The target was the deoxyuridine 5'-triphosphate nucleotidohydrolase of vaccinia virus, an enzyme that hydrolyses dUTP. Its site combined an exposed strand, a short helix and loops bearing charged side chains.

The target's sequence was: MFNMNINSPVRFVKETNRAKSPTRQSPGAAGYDLYSAYDYTIPPGERQLIKTDISMSMPKICYGRIAPRSGLSLKGIDIGGGVIDEDYRGNIGVILINNGKCTFNVNTGDRIAQLIYQRIYYPELEEVQSLDSTNRGDQGFGSTGLR

The starting design, a 94-residue minibinder, was: EKSLLLIVPVDDEELLTNPTVTVNVTADPDDPDYYILTITITKGGKTETVKKRVLKKDIPDGVGIGTYKVKPISDEADDIIIVEFSENSELLSQ

Structure prediction before any mutation:
């Protein structure tokens, strides 16, 4: 059983010599860079699992969020899935989705996503017949976003 | 017709603002199905060079060996330049 101390480092393994260690580009960066371990070509409308050849041991009550990079998102390169459960010990993969019009070239060592470490909690769920009243109630999509 | 998107990391932040970017297309000496794209980023007296390896079939139609000028898109938050390489890129030399 591992220590729940949040000051403990995240341990990671490079599975091959193609792997590049996750890095944070600046003190204010939300995430750690993830790098492709292989070459890929992603035509318009296609998707591809990008292997990083990195595996890691997440801290307890944390999960990893694979998040897109803003410049690539502007060109239509988006992220699919992206939740890395605490107990996952396999090769971290990044699903890239090419929603743009250009073929996207990925080479080994390319920085294609970022990983954000997030603390979570696991509340018990209780089914009820009705919910309490609030000012917002069931107002969500559209009613505030259209203005 | 097709265009190719390339990720180009940049070490010197000065090169992220209005650089000149060229792509030199050469044969891959190790595999005849590939080109090597040597991407040069220049501003003032500063230059950085990055090599990319791409399949010949992914290169824009009508583009071959030579040097091309491309219009970059800088992503200053991620210290990268995104290059869109297309058949409309200006051929500088062969």
């Amino acid at each position: 059983m591992f220590n729940m101390n949040i000051n403990s480092p995240v341990r990671f393994v490079k599975e091959t010599n193609r792997a590049k260690s996750p890095t944070r580009q600046s003190p204010g960066a939300a995430g750690y860079d993830l790098y492709s371990a292989y070459d890929y070509t992603i035509p318009p409308g296609e998707r591809q699992l990008i292997k990083t050849d990195i595996s890691m041991s997440m801290p307890k009550i944390c999960y990893g969020r694979i998040a897109p990079r803003s410049g690539l998102s502007l060109k239509g390169i988006d992220i699919g899935g992206g939740v890395i459960d605490e107990d996952y010990r396999g090769n971290i993969g990044v699903i890239l989705i090419n929603n743009g019009k250009c073929t996207f070239n990925v080479n080994t060592g390319d920085r294609i996503a970022q990983l954000i470490y997030q603390r979570i909690y696991y509340p018990e769920l209780e089914e009820v017949q009705s919910l309490d009243s609030t000012n917002r109630g069931d107002q969500g999509f559209g009613s505030t976003g259209l203005r | 017709e097709k265009s190719l998107l390339l990720i180009v990391p940049v070490d010197d932040e000065e090169l992220l603002t209005n650089p000149t970017v060229t792509v030199n297309v050469t044969a891959d000496p190790d595999d005849p199905d590939y080109y090597i794209l040597t991407i040069t980023i220049t501003k003032g007296g500063k230059t950085e060079t990055v090599k990319k390896r791409v399949l010949k079939k992914d290169i824009p139609d009508g583009v071959g060996i030579g040097t091309y000028k491309v219009k970059p898109i800088s992503d200053e938050a991620d210290d990268i330049i995104i290059v869109e390489f297309s058949e409309n890129s200006e051929l500088l030399s062969q």

All structures here were predicted, and every verdict on binding was computed from them, not measured.

At the start, the binder's first strand paired with the target's backbone at T103 and N105, while an acidic stretch of the binder lay near target R69 and R111. Each mutant was made from, and compared with, the best design so far, which I'll call the parent.

We begin with L5I+D78T. Binder L5, in the first strand, rested against target K75, I77, C102 and F104, while loop residue D78 formed a salt bridge with target R69. The pair was predicted to be very damaging. I5 kept the strand pairing but lost target I77, and T78 lost the bridge, so both packing and charge may have suffered.

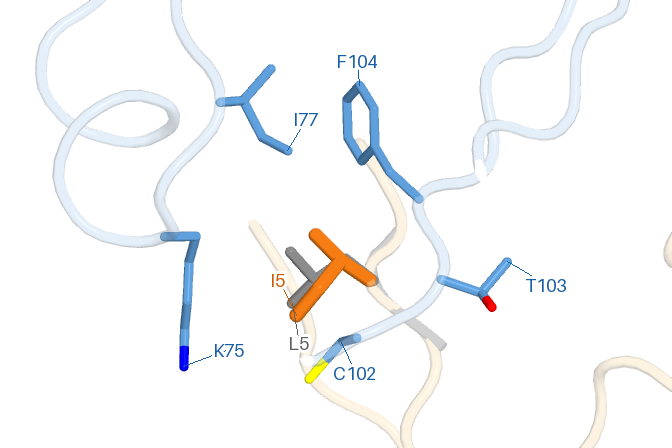
L5I is shown near target K75, I77 and F104, with the old side chain gray, the new one orange and target residues blue. Here and below, any dashes link polar atoms that lie close in one sampled model; the text counts only contacts that most of the models share.

In D78Q+D79E, the bridging aspartate changed along with a neighbour that only grazed target Q25 and R111. This mutant was predicted to bind worse. Q78 hydrogen-bonded to target R69, and E79's backbone to target R111, but neutral bonds apparently did not replace the charge pair.

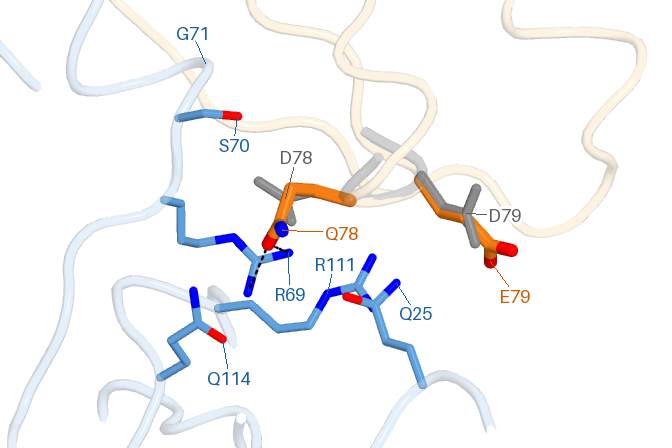
D78Q+D79E is shown beside target Q25, R69 and R111.

L5I+D78S+E87D altered the packed leucine, the bridging aspartate and a loop residue without steady target contact. The result was a predicted loss. Again I5 missed target I77, and S78 scarcely reached target R69. Binder D79 took over the bridge but also approached target D33, a possible repulsion.

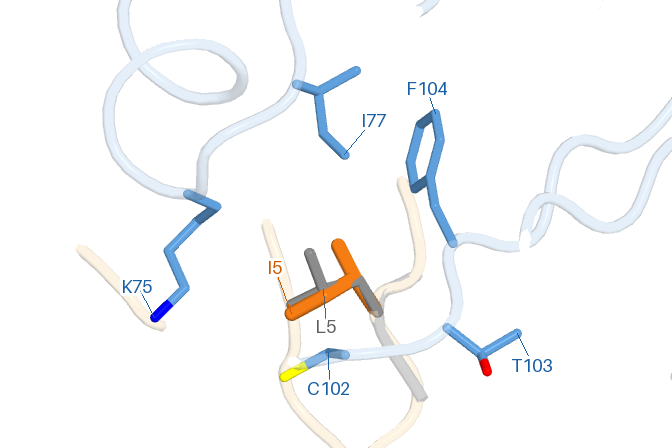
L5I appears among target I77, C102 and F104.

Then came D78T alone, replacing the partner of target R69. It was predicted to be harmful. Threonine made no lasting contact, suggesting that the carboxylate had anchored this loop. The loss was smaller than with L5I+D78T, which implied that isoleucine had carried its own cost there.

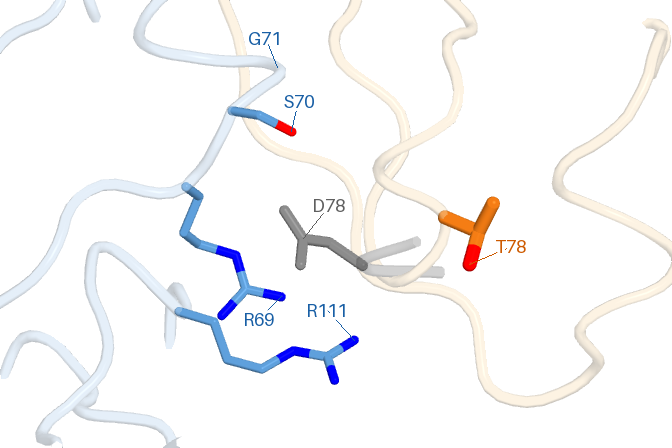
D78T is drawn with target R69, S70, G71 and R111.

I80D changed a seventh-strand residue that merely brushed target R111. It was predicted to be advantageous, and this mutant became the parent. D80 formed salt bridges with both target R69 and R111, probably satisfying a positive patch that a hydrocarbon side chain could not.

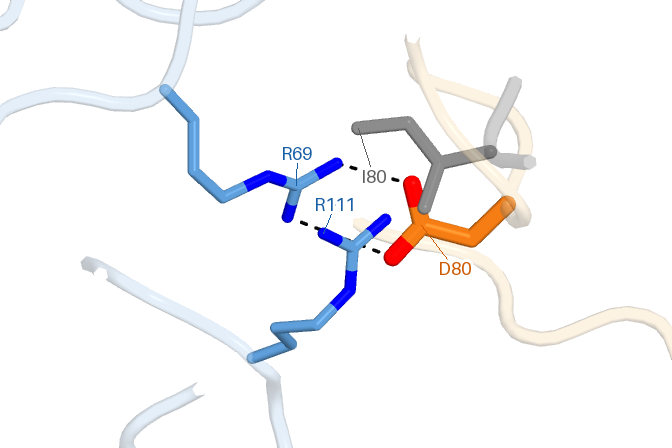
I80D is shown with target R69 and R111.

I59M+D80I+F85L removed those bridges and changed two binder residues away from the interface. It was predicted to be tolerated, with no real difference, and the parent stayed. I80 now leaned on target L72, while M59 and L85 made no steady contact. That packing may have compensated, though the contacts did not fully explain the result.

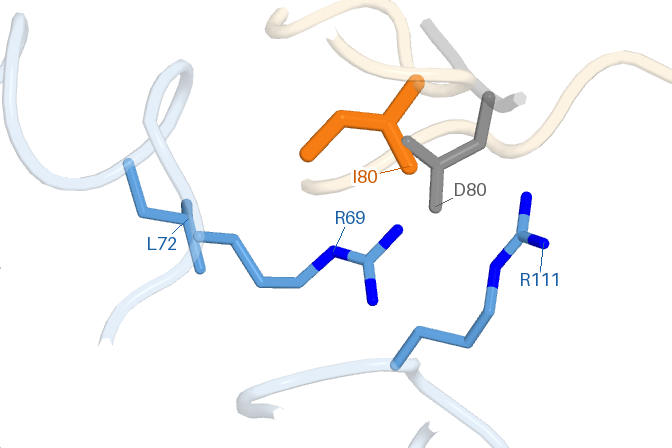
D80I appears beside target R69, L72 and R111.

L5T+D80I combined the same reversal with a change to the leucine touching target K75, I77 and F104. A large predicted loss followed. T5 retained the backbone pairing but, of those three, only F104, and I80 hardly met target R111. A small polar side chain probably filled the leucine's space poorly, on top of the missing bridges.

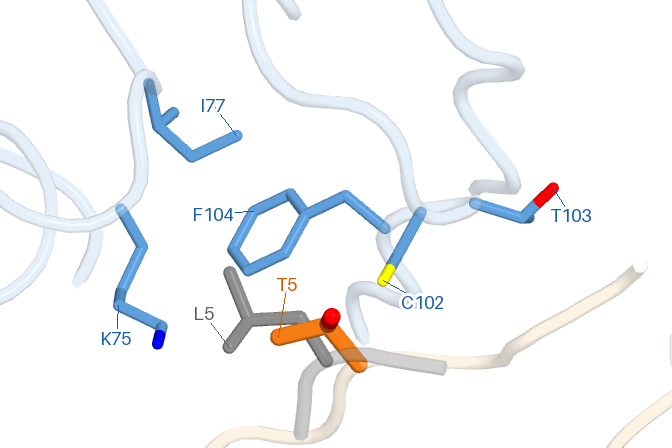
L5T is drawn against target K75, I77 and F104.

In L4M+D78T+I82V, the outgoing L4 touched target T103, D78 bridged target R69 and R111, and I82 lay on target G71 and L72. The combination was predicted to be harmless but no better, and was not kept. M4 shifted to target N105, T78 bonded to target Q25, and V82 retained target L72. Binder E76 now bridged target R69, perhaps standing in for the aspartate.

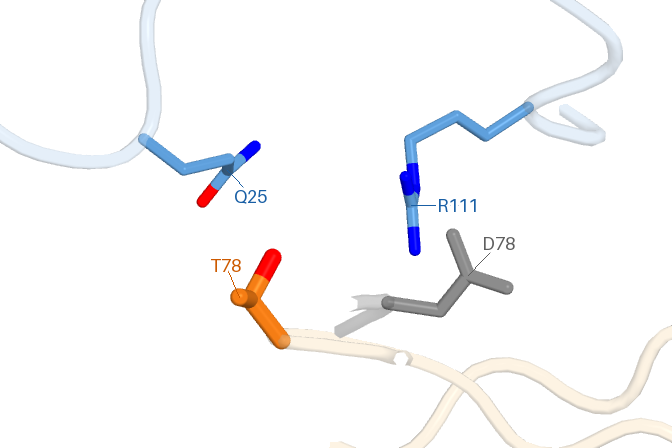
D78T is shown near target Q25 and R111, with the earlier binder overlaid on the new pose.

I7P+K52R+D78T changed that aspartate again, along with I7, which touched target L72, F104 and D110, and fourth-strand K52, which bridged target D110. The mutant was predicted to bind worse. R52 preserved its bridge, but P7 kept only target F104, and T78 offered target R69 a hydrogen bond without a charge. Lost packing and charge were both plausible causes, and proline generally suits strands poorly.

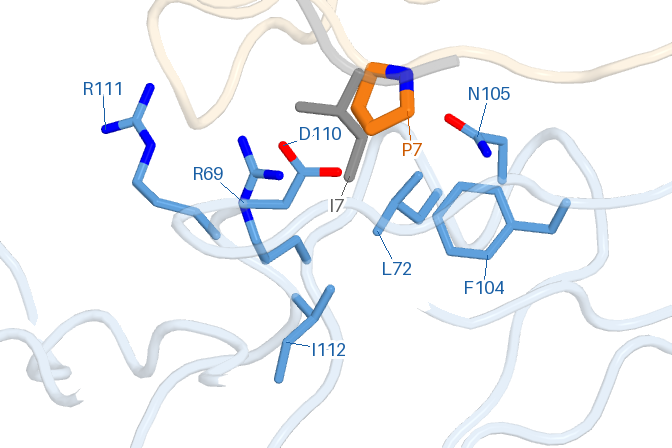
I7P appears among target L72, F104 and D110.

K52Q replaced just the lysine, which lay against target N107 besides bridging target D110. It was predicted to be tolerated, leaving the parent in place. Glutamine hydrogen-bonded to target N107, so this salt bridge seemed replaceable by a neutral polar contact.

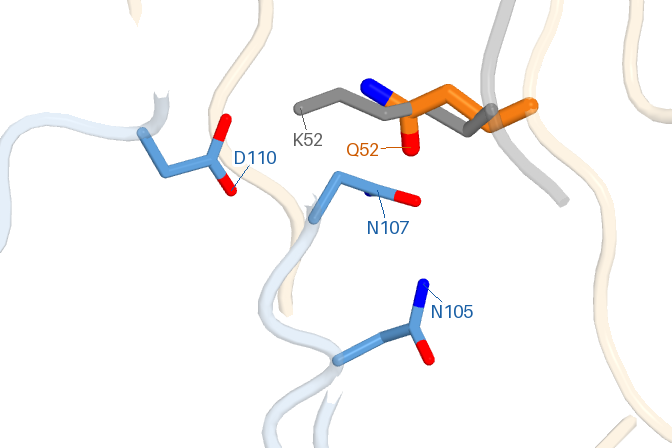
K52Q is shown with target N105, N107 and D110.

D80Y put an aromatic ring where aspartate had paired with both target arginines. This was predicted to be damaging. Tyrosine lay against target R69 and hydrogen-bonded to it, apparently a poor exchange for the salt bridges.

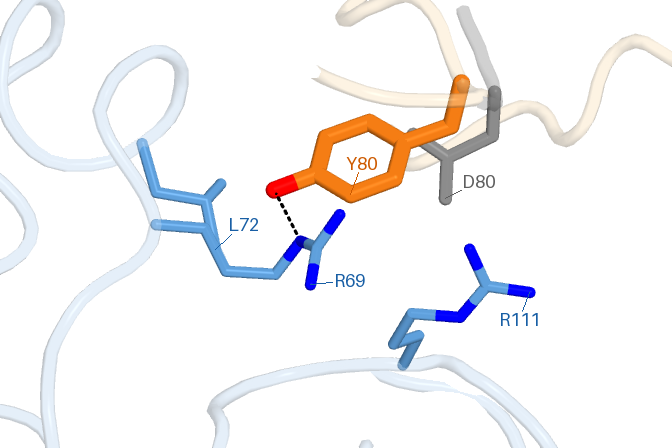
D80Y is drawn near target R69, L72 and R111.

D75E+D78T+D80Y replaced both arginine-binding aspartates and sixth-strand D75, which hydrogen-bonded to target S70 and G71. The predicted loss was large. E75 gained a bridge to target R69 and Y80 touched both arginines, but T78 made little contact. One new bridge probably could not offset removing two acidic side chains.

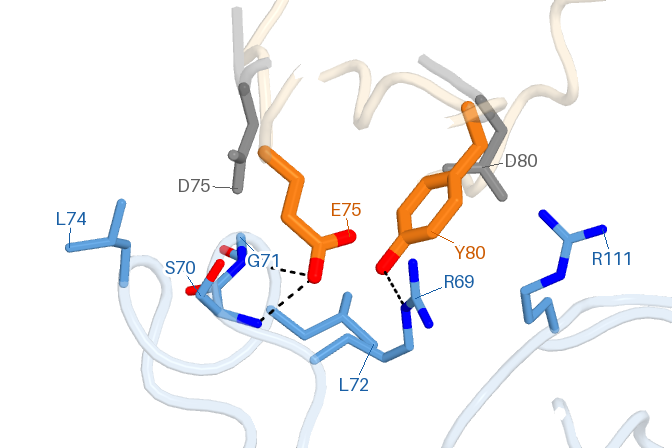
D75E+D80Y appears with target R69, S70, G71 and R111.

L4N changed the first-strand leucine resting on target T103. It was predicted to be very harmful. Asparagine gained a hydrogen bond to target N105 but gave up that packing. This position seemed to prefer a flexible nonpolar side chain, and asparagine's low strand propensity may also have mattered.

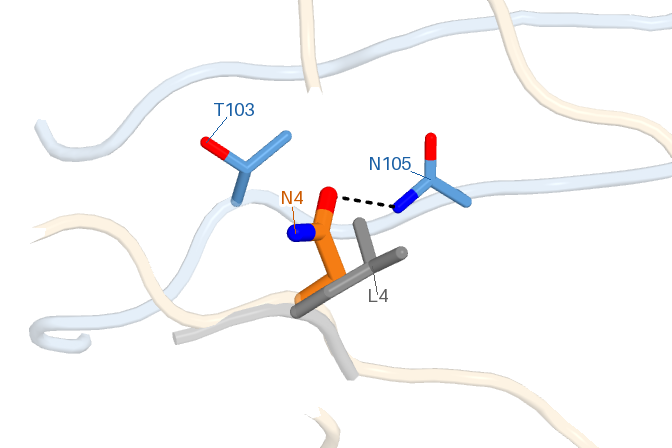
L4N is shown beside target T103 and N105.

T26S+D79G altered a second-strand residue outside the interface and an aspartate touching target Q25. There was a slight predicted gain, and both substitutions entered the parent. Neither new residue held a target contact, but binder D78 gained a backbone hydrogen bond to target R111. Glycine may have let the loop adjust, although losses elsewhere left the explanation uncertain.

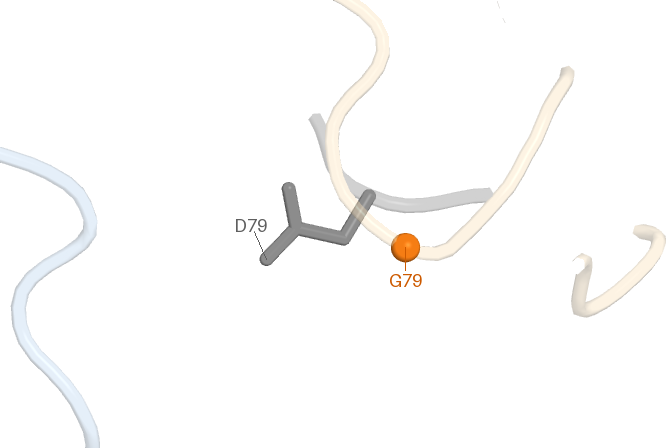
D79G is shown with the earlier binder overlaid on the new pose and no target residue near enough to draw.

D78T+I82V came next, with D78 now contacting target Q25 and R111, and I82 still on target G71 and L72. The mutant was predicted to bind worse. T78 made backbone hydrogen bonds to target Q25, R69 and R111, while V82 lost target L72. Reduced charge or reduced reach could have been responsible.

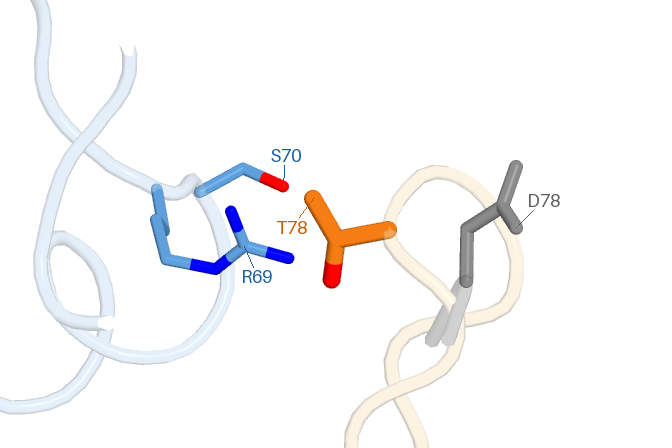
D78T appears near target R69 and S70, with the earlier binder superimposed on the new pose.

L5N+I59M replaced the leucine lying on target K75, I77 and F104, plus a loop residue without target contact. It was predicted to be harmful. M59 remained uninvolved, while N5 kept the strand pairing and touched target C102 and F104. Like isoleucine and threonine, it missed target I77, suggesting that leucine's reach mattered.

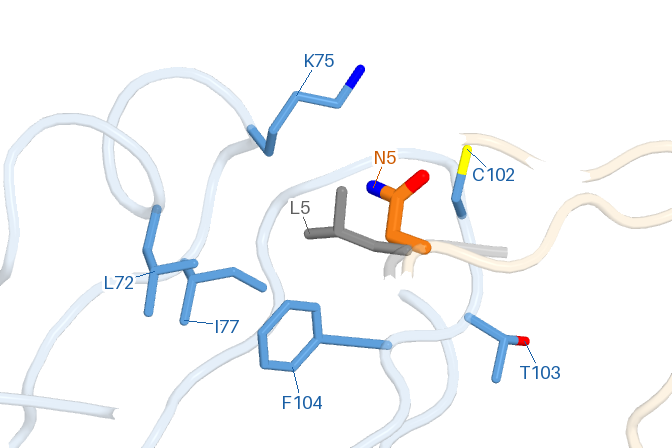
L5N is drawn among target K75, I77, C102 and F104.

I59M+P72F+G79D changed three binder residues, none in steady contact with the target. The combination was predicted to be helpful and became the parent. The restored D79 bonded through its backbone to target R111, binder P9 settled against that arginine, and binder K52 regained its bridge to target D110. M59 and F72 stayed off the target. Removing a strand proline might have adjusted the fold, but no substitution could be credited alone.

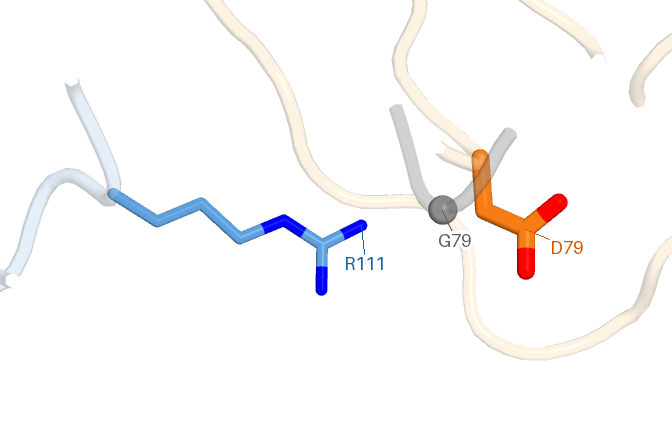
G79D is shown with target R111, the earlier binder overlaid on the new pose.

In I7M+R53L+D80E, the outgoing I7 touched target L72, F104 and D110, R53 bridged target D39, and D80 bridged both target arginines. The outcome was a predicted loss. M7 lay on target D110 and R111, L53 kept only its backbone bond to target N107, and E80 bridged only target R69. Any of these might have contributed, and conserving charge had not conserved the contacts.

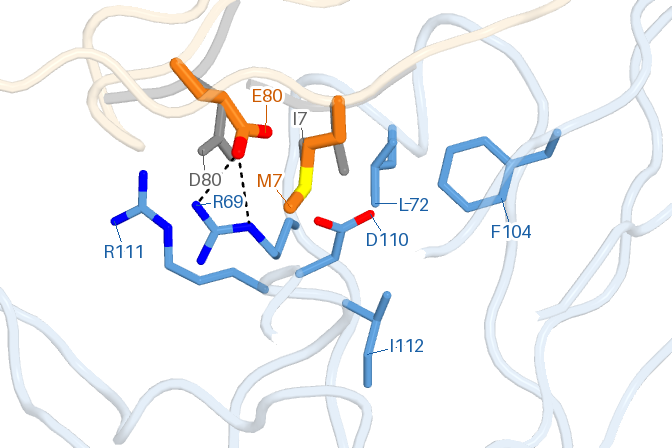
I7M+D80E appears with target R69, L72, F104 and R111.

L4Y enlarged the leucine lying across target T103 and N105. The mutant was predicted to bind far worse. Tyrosine kept both contacts, but binder L5, I7 and P9 lost target I77, D110 and R111, respectively. The bulky ring may have disturbed the seating of the whole strand.

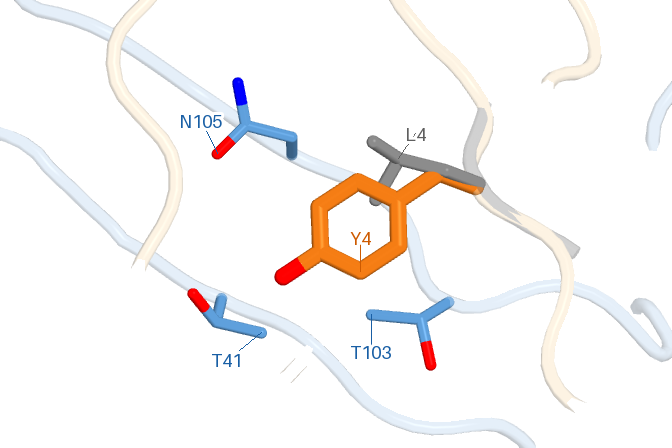
L4Y is drawn beside target T41, T103 and N105.

The best design overall therefore carried T26S+I59M+P72F+I80D, with binder position 79 back at its original aspartate. It was predicted to bind far better than the start, with a confidently modelled interface.

Its sequence was: EKSLLLIVPVDDEELLTNPTVTVNVSADPDDPDYYILTITITKGGKTETVKKRVLKKDMPDGVGIGTYKVKFISDEADDDIIVEFSENSELLSQ

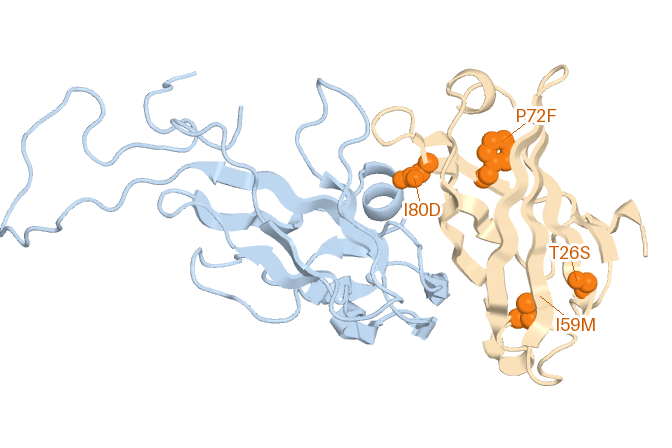
The whole final complex is shown with the target pale blue, the binder pale orange and side chains that differ from the start as orange spheres.

So what did this target want? The predictions favored a binder strand paired with target T103 and N105, with leucines at binder positions 4 and 5, and isoleucines at 7 and 82 reaching target L72. They disfavored asparagine or tyrosine at position 4, though methionine passed in one combination. Mutants with polar or beta-branched residues at 5, or proline or methionine at 7, also fared worse, always alongside other substitutions.

Opposite target R69 and R111, the predictions favored aspartates at binder positions 78 and 80, with binder D75 holding the start of the target helix. Tyrosine at 80 was best avoided, as was neutralizing 78, which was tolerated only in a mutant where binder E76 stepped in and D80 remained. Binder position 52, by contrast, accepted a neutral polar side chain. Above all, the models favored snug aliphatic packing along the paired strand and short acidic side chains facing the arginines.